The target is the protein RibT: MLIRYKKSYEKIAMGLLSFVPSEKEIKVLLQTIRKYEEDEKWQLFLWKNGDDIIGVVGIHFKNDHEAEIEHISVNPSYRAQGVGRAIILALGTALGEDVRVVPSAAIKSYFENCFREEEKETKD

The starting antibody Fv, numbered sequentially along each chain, is: VH: QVQLKQSGAELVRPGASVKLSCKASGYTFTSFEMNWLKKRPGQGLEWIARIYLGTGKLYYNENFKDKATLTAEKSSSNVYMQLSSLTSEDSAVYFCARYPIVPLRFYNPDYHVWGTGTTVTVSS VL: DIVMTQSQKFMSTSGGDRVSITCKTSQNVFFNLAWFQQKPGQSPKLLIYSADDRATGVSDRFTGSGSGTEFIFTISYAQSEDLADYFCHQSLSTPLTFGAGTKLELK

This is the structural model for those sequences.
Amino acid sequence: MLIRYKKSYEKIAMGLLSFVPSEKEIKVLLQTIRKYEEDEKWQLFLWKNGDDIIGVVGIHFKNDHEAEIEHISVNPSYRAQGVGRAIILALGTALGEDVRVVPSAAIKSYFENCFREEEKETKD
Amino acid sequence: QVQLKQSGAELVRPGASVKLSCKASGYTFTSFEMNWLKKRPGQGLEWIARIYLGTGKLYYNENFKDKATLTAEKSSSNVYMQLSSLTSEDSAVYFCARYPIVPLRFYNPDYHVWGTGTTVTVSS
Amino acid sequence: DIVMTQSQKFMSTSGGDRVSITCKTSQNVFFNLAWFQQKPGQSPKLLIYSADDRATGVSDRFTGSGSGTEFIFTISYAQSEDLADYFCHQSLSTPLTFGAGTKLELK
Repeated sequence: MLIRYKKSYEKIAMGLLSFVPSEKEIKVLLQTIRKYEEDEKWQLFLWKNGDDIIGVVGIHFKNDHEAEIEHISVNPSYRAQGVGRAIILALGTALGEDVRVVPSAAIKSYFENCFREEEKETKD
Repeated sequence: QVQLKQSGAELVRPGASVKLSCKASGYTFTSFEMNWLKKRPGQGLEWIARIYLGTGKLYYNENFKDKATLTAEKSSSNVYMQLSSLTSEDSAVYFCARYPIVPLRFYNPDYHVWGTGTTVTVSS
Repeated sequence: DIVMTQSQKFMSTSGGDRVSITCKTSQNVFFNLAWFQQKPGQSPKLLIYSADDRATGVSDRFTGSGSGTEFIFTISYAQSEDLADYFCHQSLSTPLTFGAGTKLELK
């Protein structure tokens, strides 16, 4: 389930973001989370599975019609279960029909792999 | 400061048509969607239709597709709604409301603006 | 169509009390929910957007919470100027839909 980031989730959100290569340094990670807290064009969401928060996705609105995924991470224990794809699809639905969701350059590989896995999984 | 000024009250006969206007000021006309809504005493608001001011694309509530026609005039910053084949059930206050193209949930709520309302009375 | 249900049509306050209004949606609207106040003869006024964000200039006595299909609007300390109709609104998909409203009255 896709939920909005709140300050009360800061610790778990930072933990998930720290798996993103650009966010490994604590100083960078703190700057990132602050940006999501203070700039309305930067929005952070969490993926809840039951009572557990197992994923994070961050977007940057480039304009009124385009949201660029800047960060995405899934708890390692939940990887290879289609969670990344589920997050991206839910994000696209939650933003409405007038907003296109696109990957940033840093996320492009991850994004494409999610769709490649979708093609393989449709055989199951 | 954004303002939506609506045309004055209308007293009309059954079977007639009426054209309501909504004039926008204080913003770039093409960056928003304009919605029309109906409010009858003792009932909730009903969404009638919207127009995307940049593209001219129209969406109608199925219940109003044969009742209402939206048009826009960019040069005067006006949006119009024509109501046809009026009956007593069309007696209501009609509002225009500007919504940001990106859903309100992610942008400054000051972009979400309501007009003053136009009372239409259909007398038998 | 996404059906917006406010189970309480009327609520009473004697002033200074906490008032909570529930909105249920027939489909997941995520956080695409707003709360409006409307007084007689006036246009609706946006109080809460994105389920829990206050609009500019809105008192911190007004709060919103919830996500998905269940949402709560709360007035922490009701005052006489808060006597009005309150309704939820979803902006996720067309047709845009509204709750029938909850009228807050003086006890």

All structures and changes in binding described here are computed, and none has been checked by measurement.

The first candidate, VL F30L, is predicted to bind far less well than the starting sequence. VL Phe30, in CDR-L1, rests against Thr93 and Ala94 on a target helix. With leucine, the model finds no reliable placement for the antibody, so there are no new contacts to compare. A flat aromatic ring may cover these small residues better than a branched aliphatic side chain can. Phe30 stays.

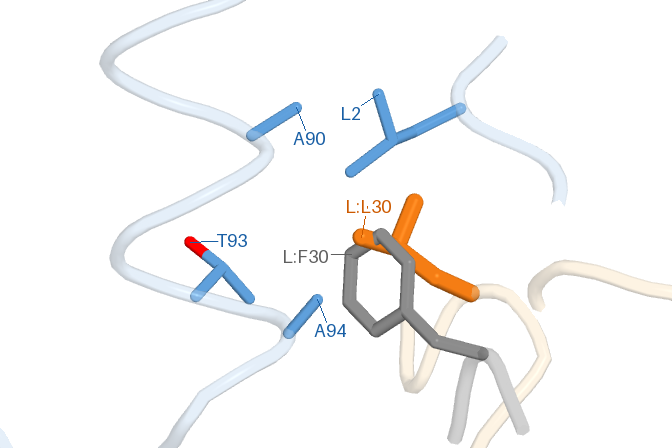
VL F30L is shown near target Thr93 and Ala94, with the old side chain gray, the new one orange and target residues blue. Here and below, any dashes link polar atoms that lie close in one sampled model; the description keeps to bonds found in a majority of the models.

Against the starting sequence, VH Y111R likely wins on predicted binding. Neither tyrosine nor arginine at this CDR-H3 position holds a steady contact with the target, so the contacts do not explain the gain. This candidate becomes the parent sequence, the design on which further replacements are built and judged.

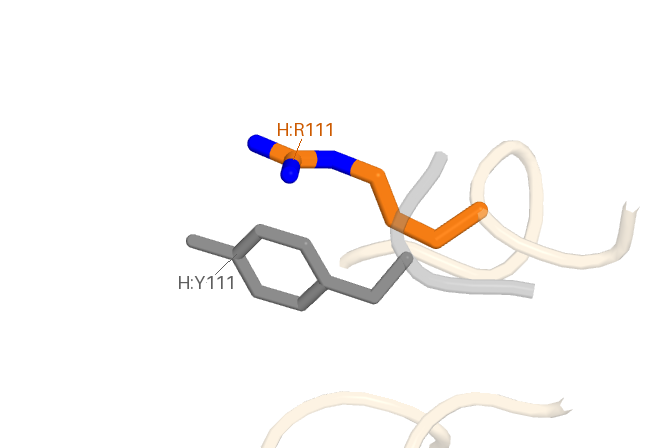
VH Y111R is shown, with no target residue near enough to draw.

For VL F30L in this new background, modelled binding is much lower. Phe30 in the parent sequence touches target Leu2 and Ala90 as well as Thr93 and Ala94, whereas the leucine variant again cannot be placed with confidence. The repeat suggests that hydrophobicity alone is not enough here, and the replacement is dropped.

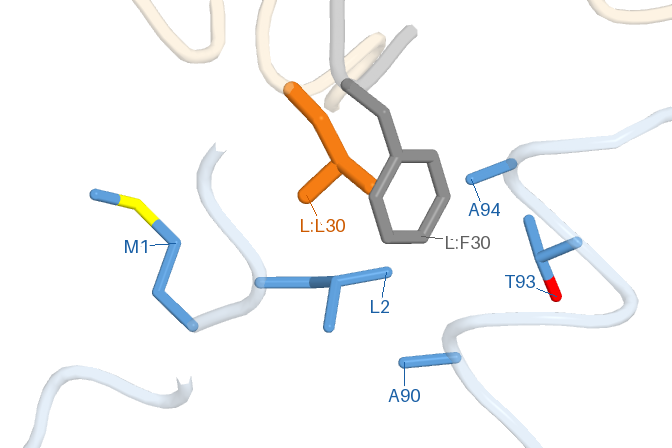
VL F30L is shown with target Leu2, Ala90, Thr93 and Ala94.

With VH Y107R and VL F31H/L92V together, predicted binding goes down sharply. In the parent sequence, VH Tyr107 lies against target Glu40, VL Phe31 spans target Arg4, Phe45 and Ala94, and VL Leu92 also meets Ala94. The candidate has no dependable pose. Both VL replacements reduce the nonpolar surface offered to the helix, a plausible cost, but the three effects cannot be separated. None is kept.

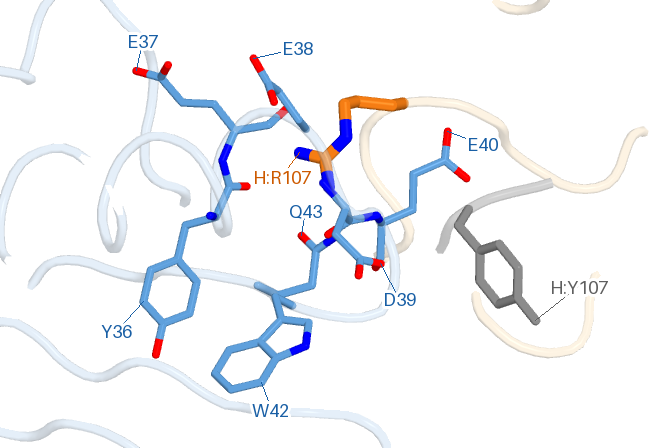
VH Y107R is laid onto the earlier design's pose, near target Glu38, Asp39 and Glu40.

VH F106N/Y107R/N108D seems to help binding in the model. In CDR-H3, Phe106 gives up its packing against target Phe61 and Leu95, and Tyr107 its packing against Glu40, while Asn108 has no steady contact to lose. All three new residues merely graze target Glu40, with Arg107 also brushing Glu38.

Elsewhere, VH Leu104 settles onto target Gln43 and Phe45, and VH Tyr52 trades a hydrogen bond to target Asp98 for packing on His65. VH Val102 leaves target Val99, and VL Phe30 leaves target Leu2. The gain may reflect a reseating of the loop, though no single replacement can be credited. All three enter the parent sequence.

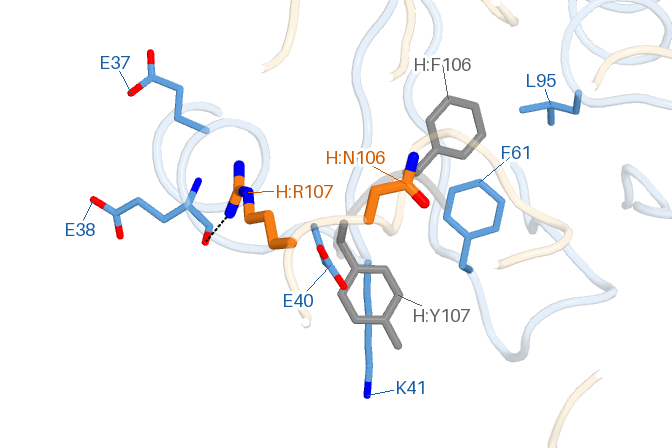
VH F106N/Y107R is shown with target Glu38, Glu40, Phe61 and Leu95.

The outcome of VH R105S is a predicted loss of binding. Arg105 lies across target Glu40 and Phe61 and forms a salt bridge with Asp64, although it sits near the like charge of target Lys41. Serine only just reaches Glu40, and renewed contact between VH Tyr52 and target Asp98 does not compensate. Serine is probably too small to fill this site, and the parent sequence is unchanged.

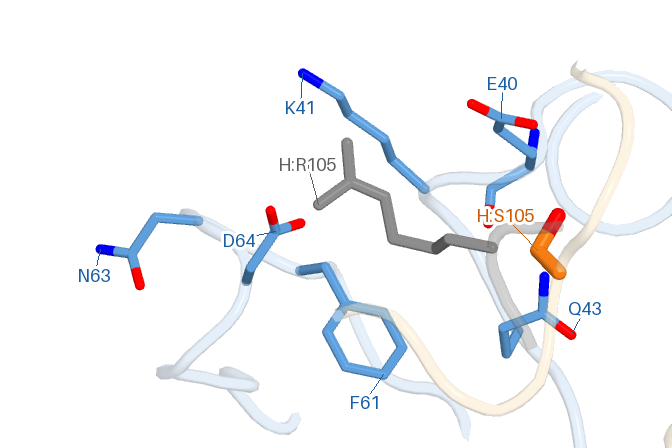
VH R105S is shown with target Glu40, Lys41, Phe61 and Asp64.

The candidate combining VH P103L/D108N with VL L92Y is computed to underperform the parent sequence by a wide margin. VH Pro103 skims target Leu95, whereas leucine packs against Phe61, and VH residue 108 grazes target Glu40 either way. VL Tyr92 keeps the contact with target Ala94 and adds packing and a hydrogen bond to the backbone at Thr93. VH Leu104 loses target Phe45, but on balance the contacts do not explain so large a drop. The set is discarded.

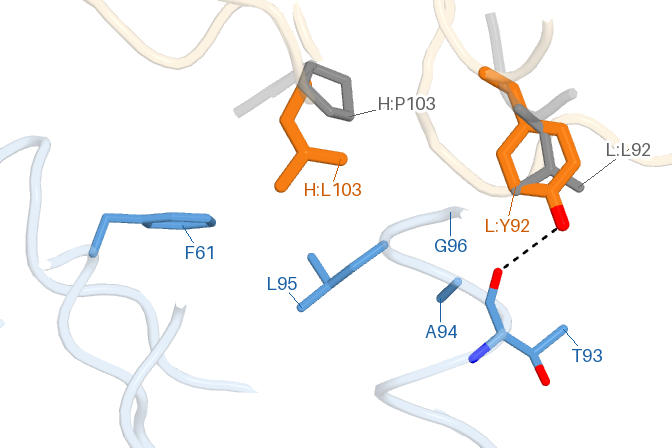
VL L92Y and VH P103L are shown with target Phe61, Thr93, Ala94 and Leu95.

Against the parent sequence, VL F30M likely loses on predicted binding. Methionine covers target Thr93 and Ala94 just as phenylalanine does. Elsewhere, VH Arg50 loses its salt bridge to target Asp98 and VH Leu104 leaves Phe45, while VH Tyr52 moves from target His65 to Asp98 and VH Tyr59 meets Glu97. A flexible chain may seat the helix less firmly than a rigid ring, and Phe30 is retained.

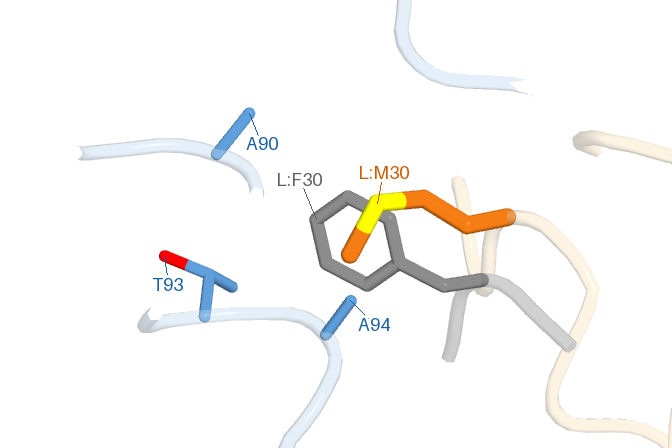
VL F30M is shown with target Ala90, Thr93 and Ala94.

For VH S31F/Y52L with VL D53E, computed binding is lower. VH residue 31, in CDR-H1, hardly reaches target Asp64 at either size. In CDR-H2, Tyr52 packs and hydrogen-bonds with target His65, whereas leucine only lies against Asp98. VL Glu53, in CDR-L2, preserves the salt bridges to target Arg4 and Lys6 and adds packing on Arg4. Losing the tyrosine hydroxyl beside a polar loop is one possible cause, but it is not isolated. None of the three is carried forward.

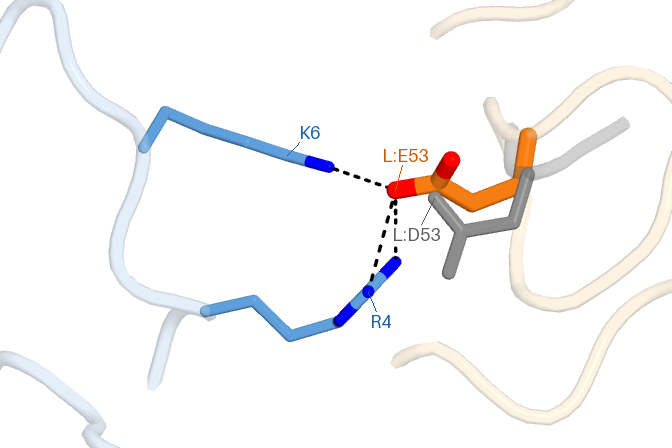
VL D53E is shown with target Arg4 and Lys6.

With VH R105L, predicted binding goes up. Leucine gives up the salt bridge to target Asp64, but keeps the packing on Glu40 and Phe61 and lies against Lys41 without repelling it. VH Asn106 gains a backbone hydrogen bond to target Glu40 and VH Tyr52 regains Asp98, while VH Leu104 loses Phe45. Taken with the serine result, this suggests that packing matters more here than positive charge. Leu105 joins the parent sequence.

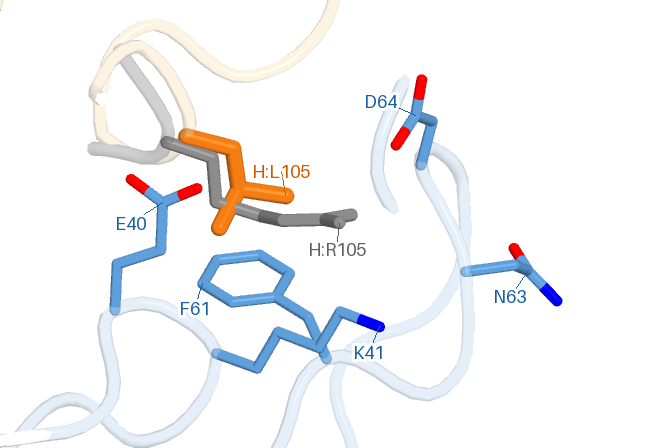
VH R105L is shown with target Glu40, Lys41, Phe61 and Asp64.

VH L104F seems to hurt modelled binding. Phenylalanine keeps leucine's contacts with target Arg4, Gln43 and Phe61, all on strands, and adds Phe45. However, VH Ile101 leaves target His65, and the backbone hydrogen bond from VH Asn106 to target Glu40 disappears. The larger ring may gain its contact by displacing the rest of the loop. Leu104 stays.

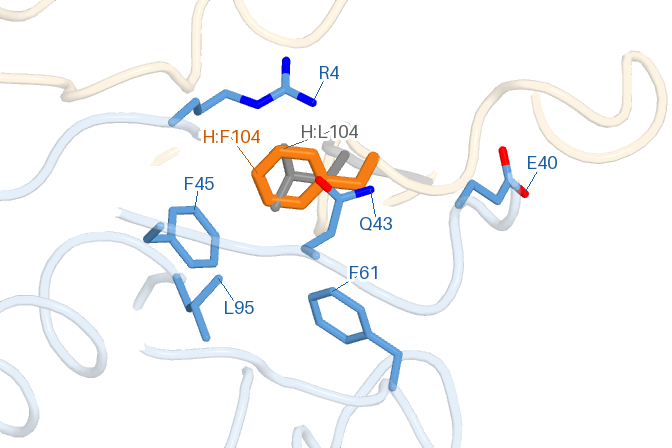
VH L104F is shown with target Arg4, Gln43, Phe45 and Phe61.

The outcome of VH R50I/Y59G with VL D53I is a large predicted loss of binding. In CDR-H2, Arg50 forms a salt bridge and Tyr59 a hydrogen bond with target Asp98, and neither successor holds a steady contact. VL Ile53 touches target Arg4 but cannot pair with its charge as aspartate does. VH Ile101 gains packing on target Asp98. Stripping polar partners from charged target residues probably accounts for the loss, though each replacement's share is unknown. The set is rejected.

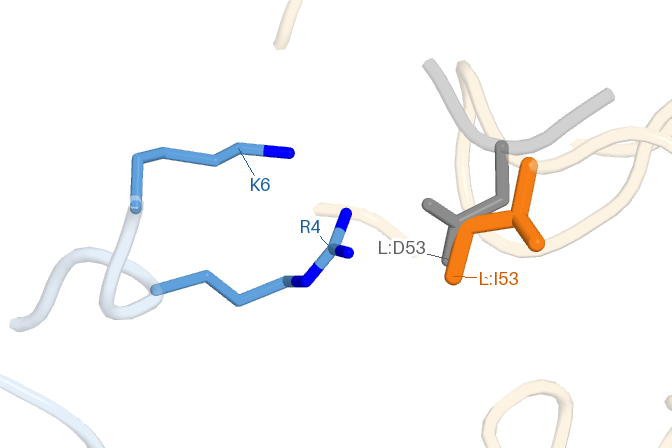
VL D53I is shown with target Arg4 and Lys6.

The VH Y52N/L104F/L105P candidate is expected to underperform the parent sequence. Asn52 loses tyrosine's hold on target Asp98 and only brushes His65. Phe104 adds target Phe45 and Leu95, but Pro105 abandons Lys41 and Phe61 and scarcely meets Glu40. VH Arg107 loses contacts with target Glu38 and Glu40, and VH Arg111 loses a salt bridge that it makes to target Asp64 in the parent sequence.

VH Glu33 also comes near the like charge of target Asp98. New contacts from VH Arg50 to target Glu97 and from VH Pro103 to target Leu95 apparently fail to offset these changes. The parent sequence stands.

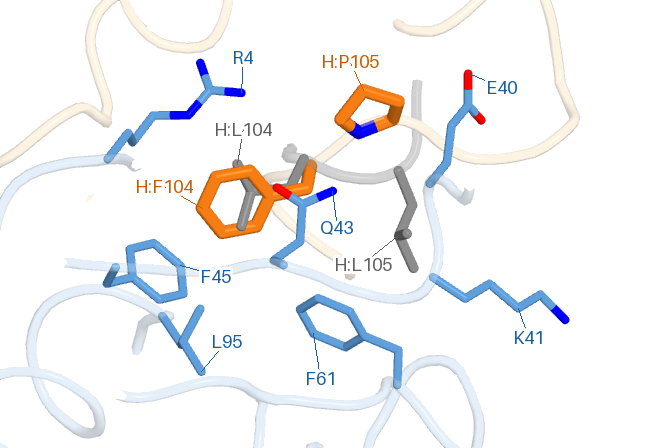
VH L104F/L105P is shown with target Glu40, Lys41, Phe45, Phe61 and Leu95.

Against the parent sequence, VH V102L/L105W with VL D53E likely loses heavily on predicted binding. VH Leu102 keeps target Phe61 and adds Asp64, while VH Trp105 hydrogen-bonds to target Glu40 and keeps Lys41 but leaves Phe61. VL Glu53 adds packing on target Arg4 and a salt bridge to Lys6, and VH Leu104 gains Phe45. However, VH Arg107 loses its backbone hydrogen bond to target Glu40, and VH Arg111 its bridge to Asp64. The added bulk may crowd CDR-H3, although no replacement is tested alone. None is kept.

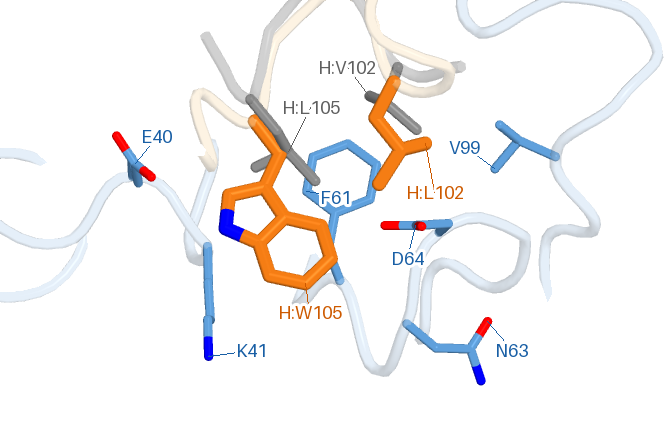
VH V102L/L105W is shown with target Glu40, Lys41, Phe61 and Asp64.

For VL F30M on the current parent sequence, modelled binding is much lower. Methionine again preserves the contacts with target Thr93 and Ala94, while VH Leu104 shifts from target Phe61 to Phe45 and VL Ser50 gains packing on Arg4. Touching the same residues does not appear to substitute for the shape of the ring, and Phe30 remains.

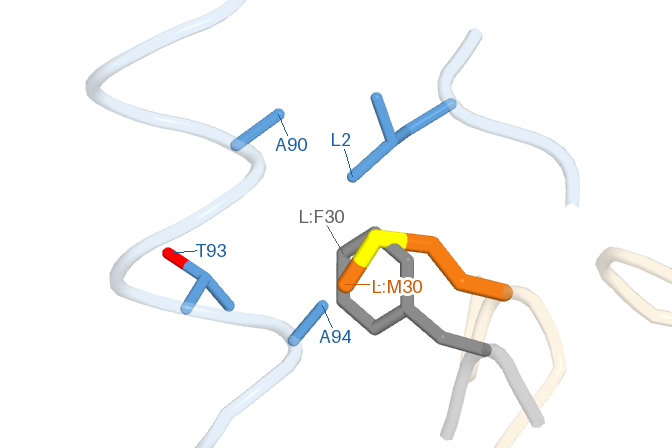
VL F30M is shown with target Leu2, Ala90, Thr93 and Ala94.

The best design carries VH R105L/F106N/Y107R/N108D/Y111R, all in CDR-H3, with VL unchanged. Its interface is confidently modelled, and it is predicted to bind far better than the start. Its sequence is: VH: QVQLKQSGAELVRPGASVKLSCKASGYTFTSFEMNWLKKRPGQGLEWIARIYLGTGKLYYNENFKDKATLTAEKSSSNVYMQLSSLTSEDSAVYFCARYPIVPLLNRDPDRHVWGTGTTVTVSS VL: DIVMTQSQKFMSTSGGDRVSITCKTSQNVFFNLAWFQQKPGQSPKLLIYSADDRATGVSDRFTGSGSGTEFIFTISYAQSEDLADYFCHQSLSTPLTFGAGTKLELK

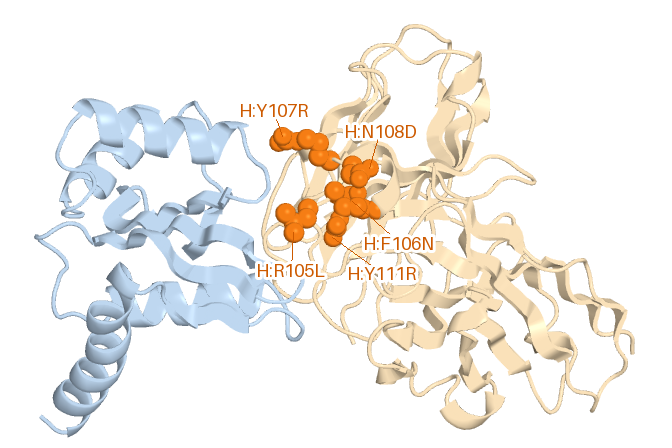
The final complex shows the target in pale blue, the binder in pale orange and the side chains that differ from the start as orange spheres.

The predictions favor a binder that covers RibT's helix at Thr93 and Ala94 with an aromatic ring at VL 30, supported by VL Phe31, Leu92 and a hydrogen bond from VL Asn32 to the helix backbone. Around target Phe61, they favor medium-sized aliphatic side chains: VH Val102, Leu104 and Leu105. The polar stretch that follows meets target Glu38 and Glu40 through backbone hydrogen bonds. Charged target residues find complementary partners, with Asp98 held by VH Arg50, Tyr52 and Tyr59, Asp64 by VH Arg111, and Arg4 and Lys6 by the VL Asp52 and Asp53 pair.

Single replacements argue against leucine or methionine at VL 30, phenylalanine at VH 104 and serine at VH 105. Combined replacements argue, less directly, against crowding CDR-H3 or removing the partners of target Asp98 and Arg4. In these models, an added contact is seldom worth disturbing the ones around it.